# Editing a minibinder against a putative pre-16S rRNA nuclease

The target was a putative pre-16S rRNA nuclease from Saprospirales. Its binding site was a largely nonpolar surface formed by helices, a short stretch of strand and neighbouring loops.

Target sequence: MKGRILGIDYGRKRIGMAATDPLQIIVSPLETVENDNFKAFLEDYITQEHVVKIVFGRPTHADGNLTHLWTDIQRAVKYISEKHPRIAIDYQDENFTSSDAMTIAIQGGMKKKKRRDKKNIDKISAVLILQRYLGHI

Starting binder, 65 residues: EMSDEELLDYFVPGASREFRLAAARIYKRGKKKMREEGASEFEIEEMRKELKKAYEAIYKLEKAQ

The binder's second helix lay against target residues including L23, M102 and H136, while its third ran from the target's I25 and I26 past P29 to I124. All structures and binding effects here were predicted, not measured, and may be mistaken. Each variant was made from, and compared with, the best design so far, called the parent.

## 1. S16P

S16P was predicted to strengthen binding. The serine, in the loop before helix 2, had only grazed target A105, and proline made no lasting contact. The contacts did not explain the gain, although proline may have stiffened the loop. The edit was kept.

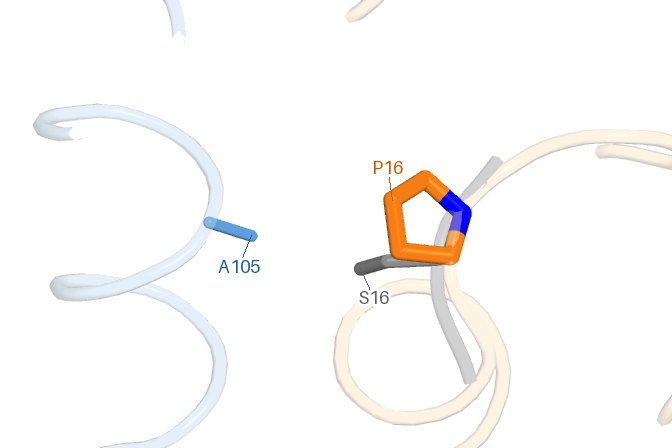
S16P beside target A105, with the old side chain gray, the new one orange and target residues blue. Throughout, dashed lines are the polar contacts of just the one model drawn; the discussion ignores those that don't recur across predictions.

## 2. F19V, A22S and R29S

Together, F19V, A22S and R29S in helix 2 were predicted to weaken binding and were dropped. Valine kept phenylalanine's contact with target M102 but not I106. Binder S22 gained a hydrogen bond to the backbone of target H136, while position 29 lost one to G135. Binder L61 also lost target P29, N120 and K123. Reduced packing was a plausible cause, but no single edit could be blamed.

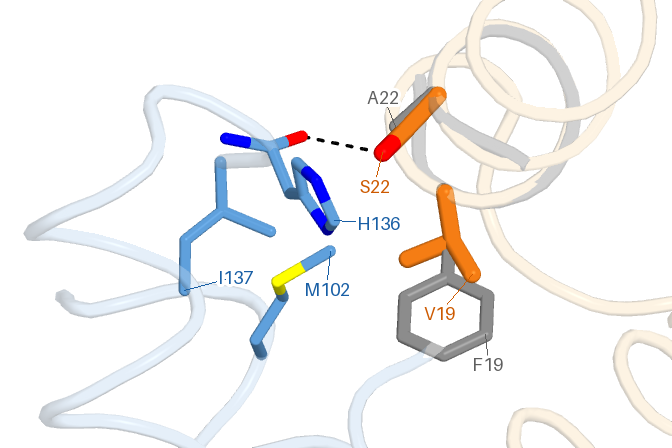
F19V and A22S near target M102, H136 and I137, with the old binder laid onto the new pose.

## 3. F19Y

F19Y was predicted to weaken binding greatly. Phenylalanine had rested against target M102 and I106, whereas the variant could not be placed reliably. The added hydroxyl may have been poorly suited to these nonpolar neighbours. The parent stood.

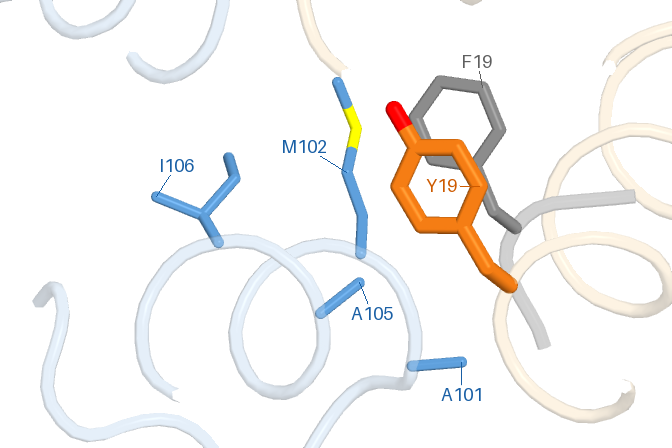
F19Y with target A101, M102, A105 and I106.

## 4. E37Q, A54M and Y55I

Combining E37Q, A54M and Y55I sharply weakened predicted binding, and none was retained. In the parent, E37 of helix 2 skimmed target K2, while A54 and Y55 of helix 3 met target S28 and M102, respectively. Crowding at position 54 or loss of the aromatic ring might have mattered, but the variant's placement was too uncertain to tell.

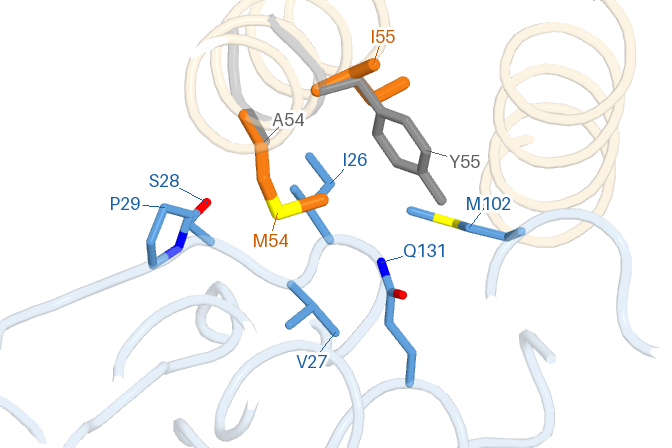
A54M and Y55I laid onto the parent's pose, near target S28, P29, M102 and Q131.

## 5. F19L

F19L was predicted to weaken binding and was discarded. Leucine held neither of the ring's contacts, target M102 and I106, and a new contact between binder Q65 and target M110 did not compensate. Hydrophobicity alone seemed insufficient without phenylalanine's reach and flat shape.

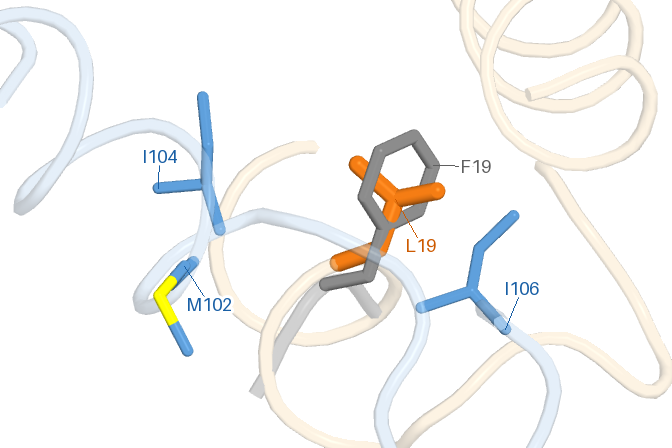
F19L with target M102, I104 and I106.

## 6. A39H

A39H was predicted to strengthen binding greatly. Alanine, in the loop between helices 2 and 3, had no stable partner, but histidine reached target L23. Its ring probably covered nonpolar surface beyond the reach of a methyl group, extending the interface. This variant became the parent.

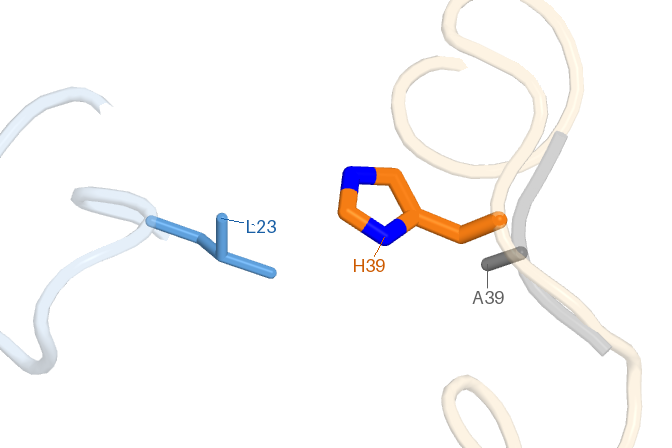
A39H beside target L23.

## 7. F19Y

On the new parent, F19Y was again predicted to weaken binding severely. Tyrosine touched target I106 but lost M102. Binder E18 gained target A105, and binder E62 formed a backbone hydrogen bond with target K113, yet these apparently could not offset the disturbance at position 19. Phenylalanine stayed.

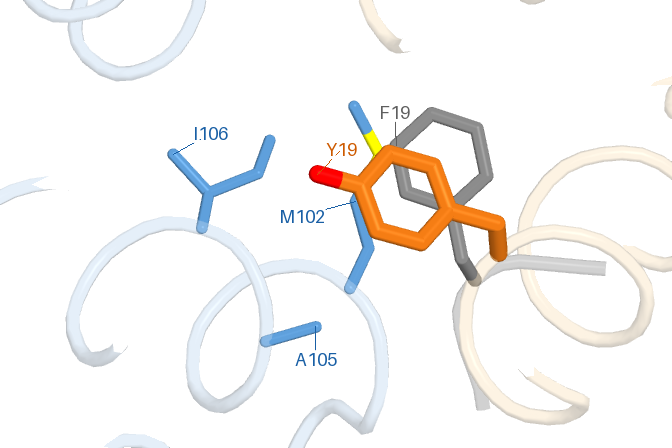
F19Y with target M102, A105 and I106.

## 8. Y55K

With Y55K, predicted binding was far weaker, so the parent was retained. Tyrosine had lain against target M102 and hydrogen-bonded to Q131; the lysine variant had no dependable bound arrangement. A flexible, charged chain was probably a poor substitute for a ring with a polar tip.

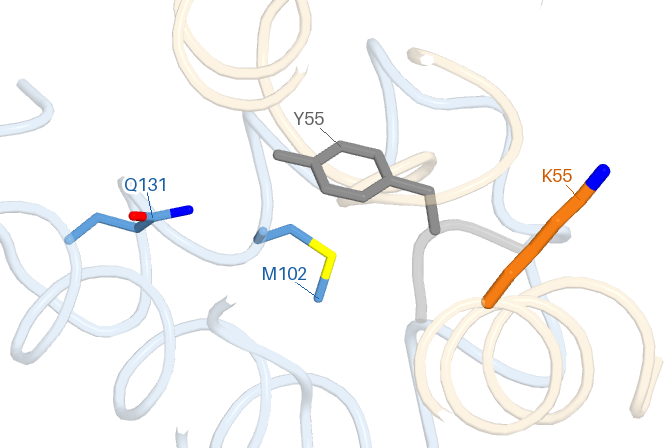
Y55K with target M102 and Q131.

## 9. A22L

A22L was predicted to strengthen binding and was carried forward. Leucine preserved alanine's contact with target M102 and added I137, although binder Y55 lost its own contact with that methionine. The larger nonpolar side chain appeared to bridge two hydrophobic target residues.

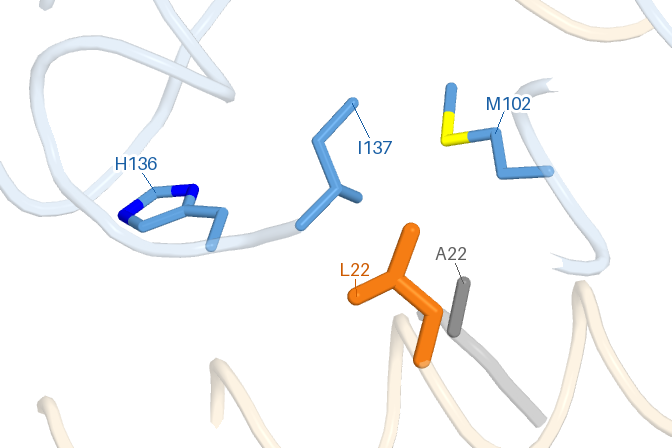
A22L among target M102, H136 and I137.

## 10. R25K

R25K left predicted binding essentially unchanged. The arginine, in helix 2, had hydrogen-bonded to the backbone of target H136, which lysine only brushed. That bond seemed to contribute little, at least while the positive charge remained. The edit was not adopted.

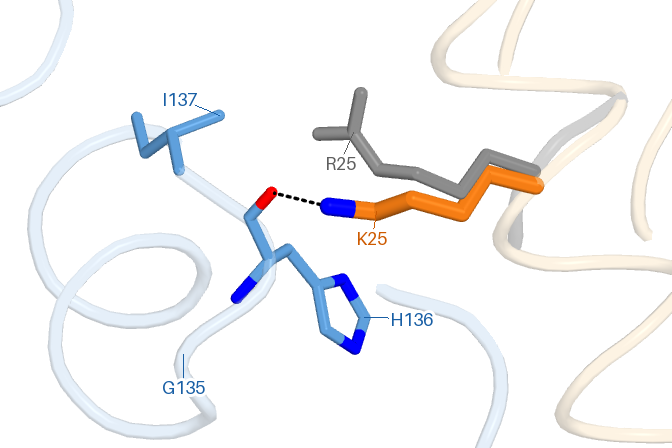
R25K near target G135, H136 and I137.

## 11. F19H, R25L and M47V

F19H, R25L and M47V were jointly predicted to weaken binding greatly and were set aside. The binder sat differently: position 19 moved from target M102 to N120, K123 and I124, and position 25 from target H136 to M102. In helix 3, V47 kept target I26 but lost I25. The original fit seemed disrupted, though the edits' shares could not be separated.

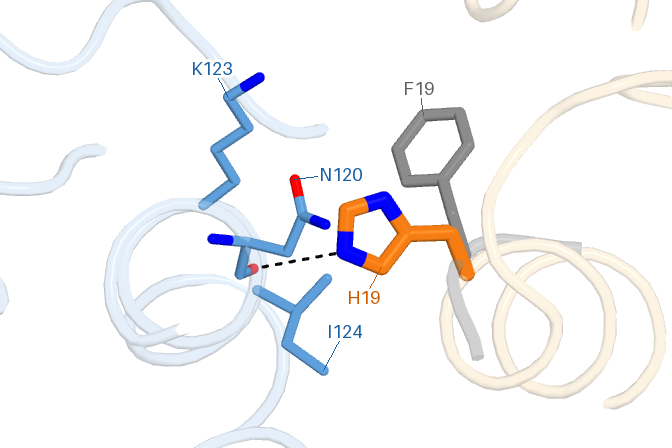
F19H near target N120, K123 and I124, with the old binder laid onto the new pose.

## 12. Y59W

Y59W made no appreciable difference to predicted binding. Neither ring at this helix 3 position engaged the target consistently, which probably explained the tolerance. The parent kept tyrosine.

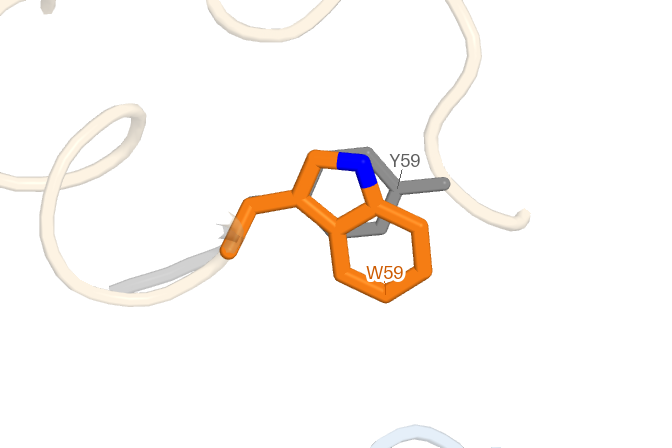
Y59W, with no target residue close enough to be drawn.

## 13. E18W

E18W was predicted to weaken binding drastically and was rejected. Glutamate, near the start of helix 2, had contacted target A101. Tryptophan may have been too bulky there, but without a reliable model of the complex this remained a guess.

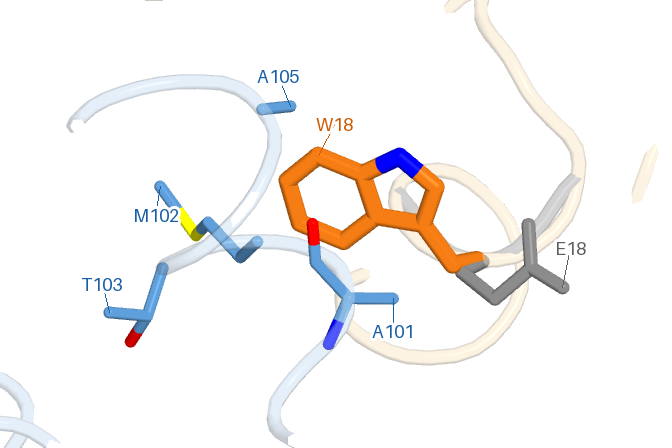
E18W laid onto the parent's pose, near target A101, M102, T103 and A105.

## 14. D9N, E62I and K63W

As a set, D9N, E62I and K63W were predicted to strengthen binding, and all three entered the parent. Near the end of helix 3, E62 had touched target I106; isoleucine also reached G109 and I124. Unlike the unengaged lysine, W63 lay against target A105 and I106 and hydrogen-bonded to the A105 backbone. Position 9, in helix 1, stayed out of the interface.

Elsewhere, binder K60 and A64 gained backbone hydrogen bonds with target K113, binder L22 reached target H136, and binder R29 lost a hydrogen bond to the backbone of target L134. Better nonpolar coverage around target I106 was a likely explanation, although no edit was tested alone.

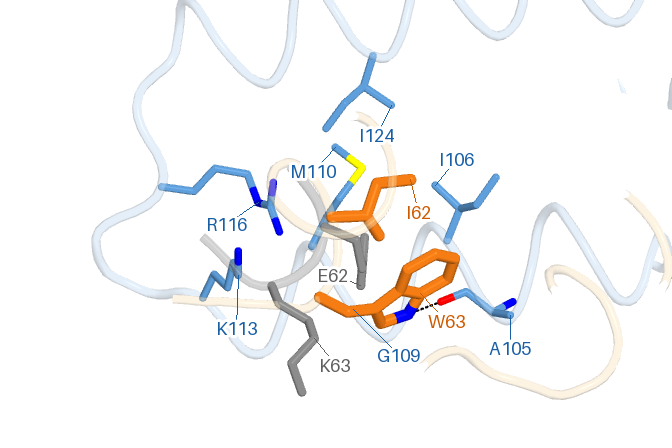
E62I and K63W with target residues including A105, I106, G109, K113 and I124.

## 15. F19P, E37Q and A54Y

Predicted binding weakened steeply with F19P, E37Q and A54Y, so the parent stood. The original residues had met target M102, K2 (faintly) and S28, respectively, and no trustworthy complex emerged for the variant. Proline could have distorted helix 2 while removing its phenyl ring, and tyrosine could have crowded the target strand.

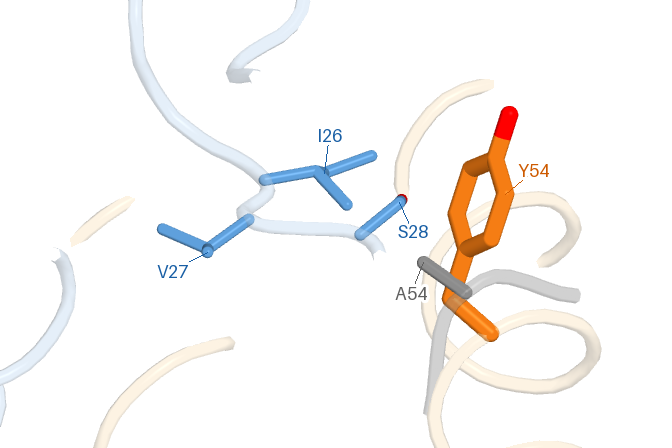
A54Y beside target I26, V27 and S28.

## 16. R29V

R29V was predicted to leave binding about the same and was not kept. Arginine by now only skimmed target G135 and H136, and valine made no persistent contact, so there was apparently little to lose.

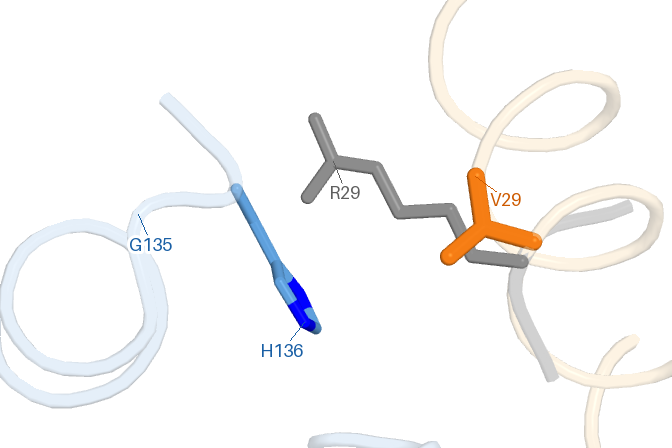
R29V near target G135 and H136.

## What the target favored

The best design was variant 14, carrying D9N, S16P, A22L, A39H, E62I and K63W. It was predicted to bind far more strongly than the starting binder, and its interface was modelled with confidence.

Final sequence: EMSDEELLNYFVPGAPREFRLLAARIYKRGKKKMREEGHSEFEIEEMRKELKKAYEAIYKLIWAQ

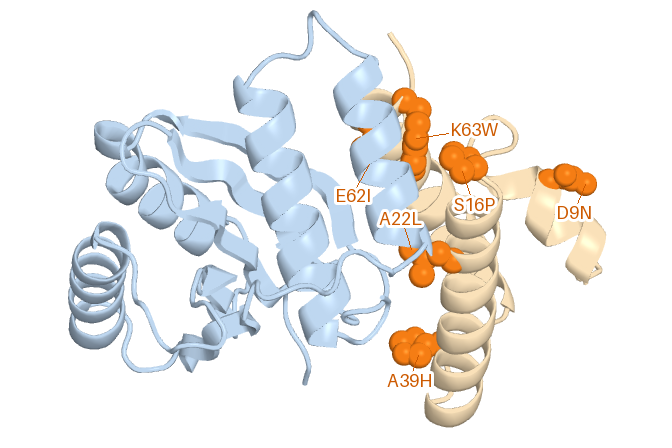
The final complex, with the target pale blue, the binder pale orange and side chains that differ from the start as orange spheres.

The predictions favored broad, mostly nonpolar packing. Around target M102, they preferred phenylalanine at binder position 19 and leucine at 22, with tyrosine at 55 hydrogen-bonding to target Q131. The binder's hydrophobic I26, M34, M47, L51, I58 and L61 covered much of the remaining site, though none was edited alone. At the edges, the predictions favored proline at 16, histidine at 39 against target L23, and, as part of a combined change, large hydrophobic residues at 62 and 63 around target I106.

They disfavored even conservative replacements of binder F19, lysine at 55 and tryptophan at 18. Enlarging binder A54 was suspect, but was tried only alongside other edits. Single edits at 25, 29 and 59 mattered little. Overall, the predictions favored preserving the central aromatic residues while extending contact onto nearby nonpolar surface.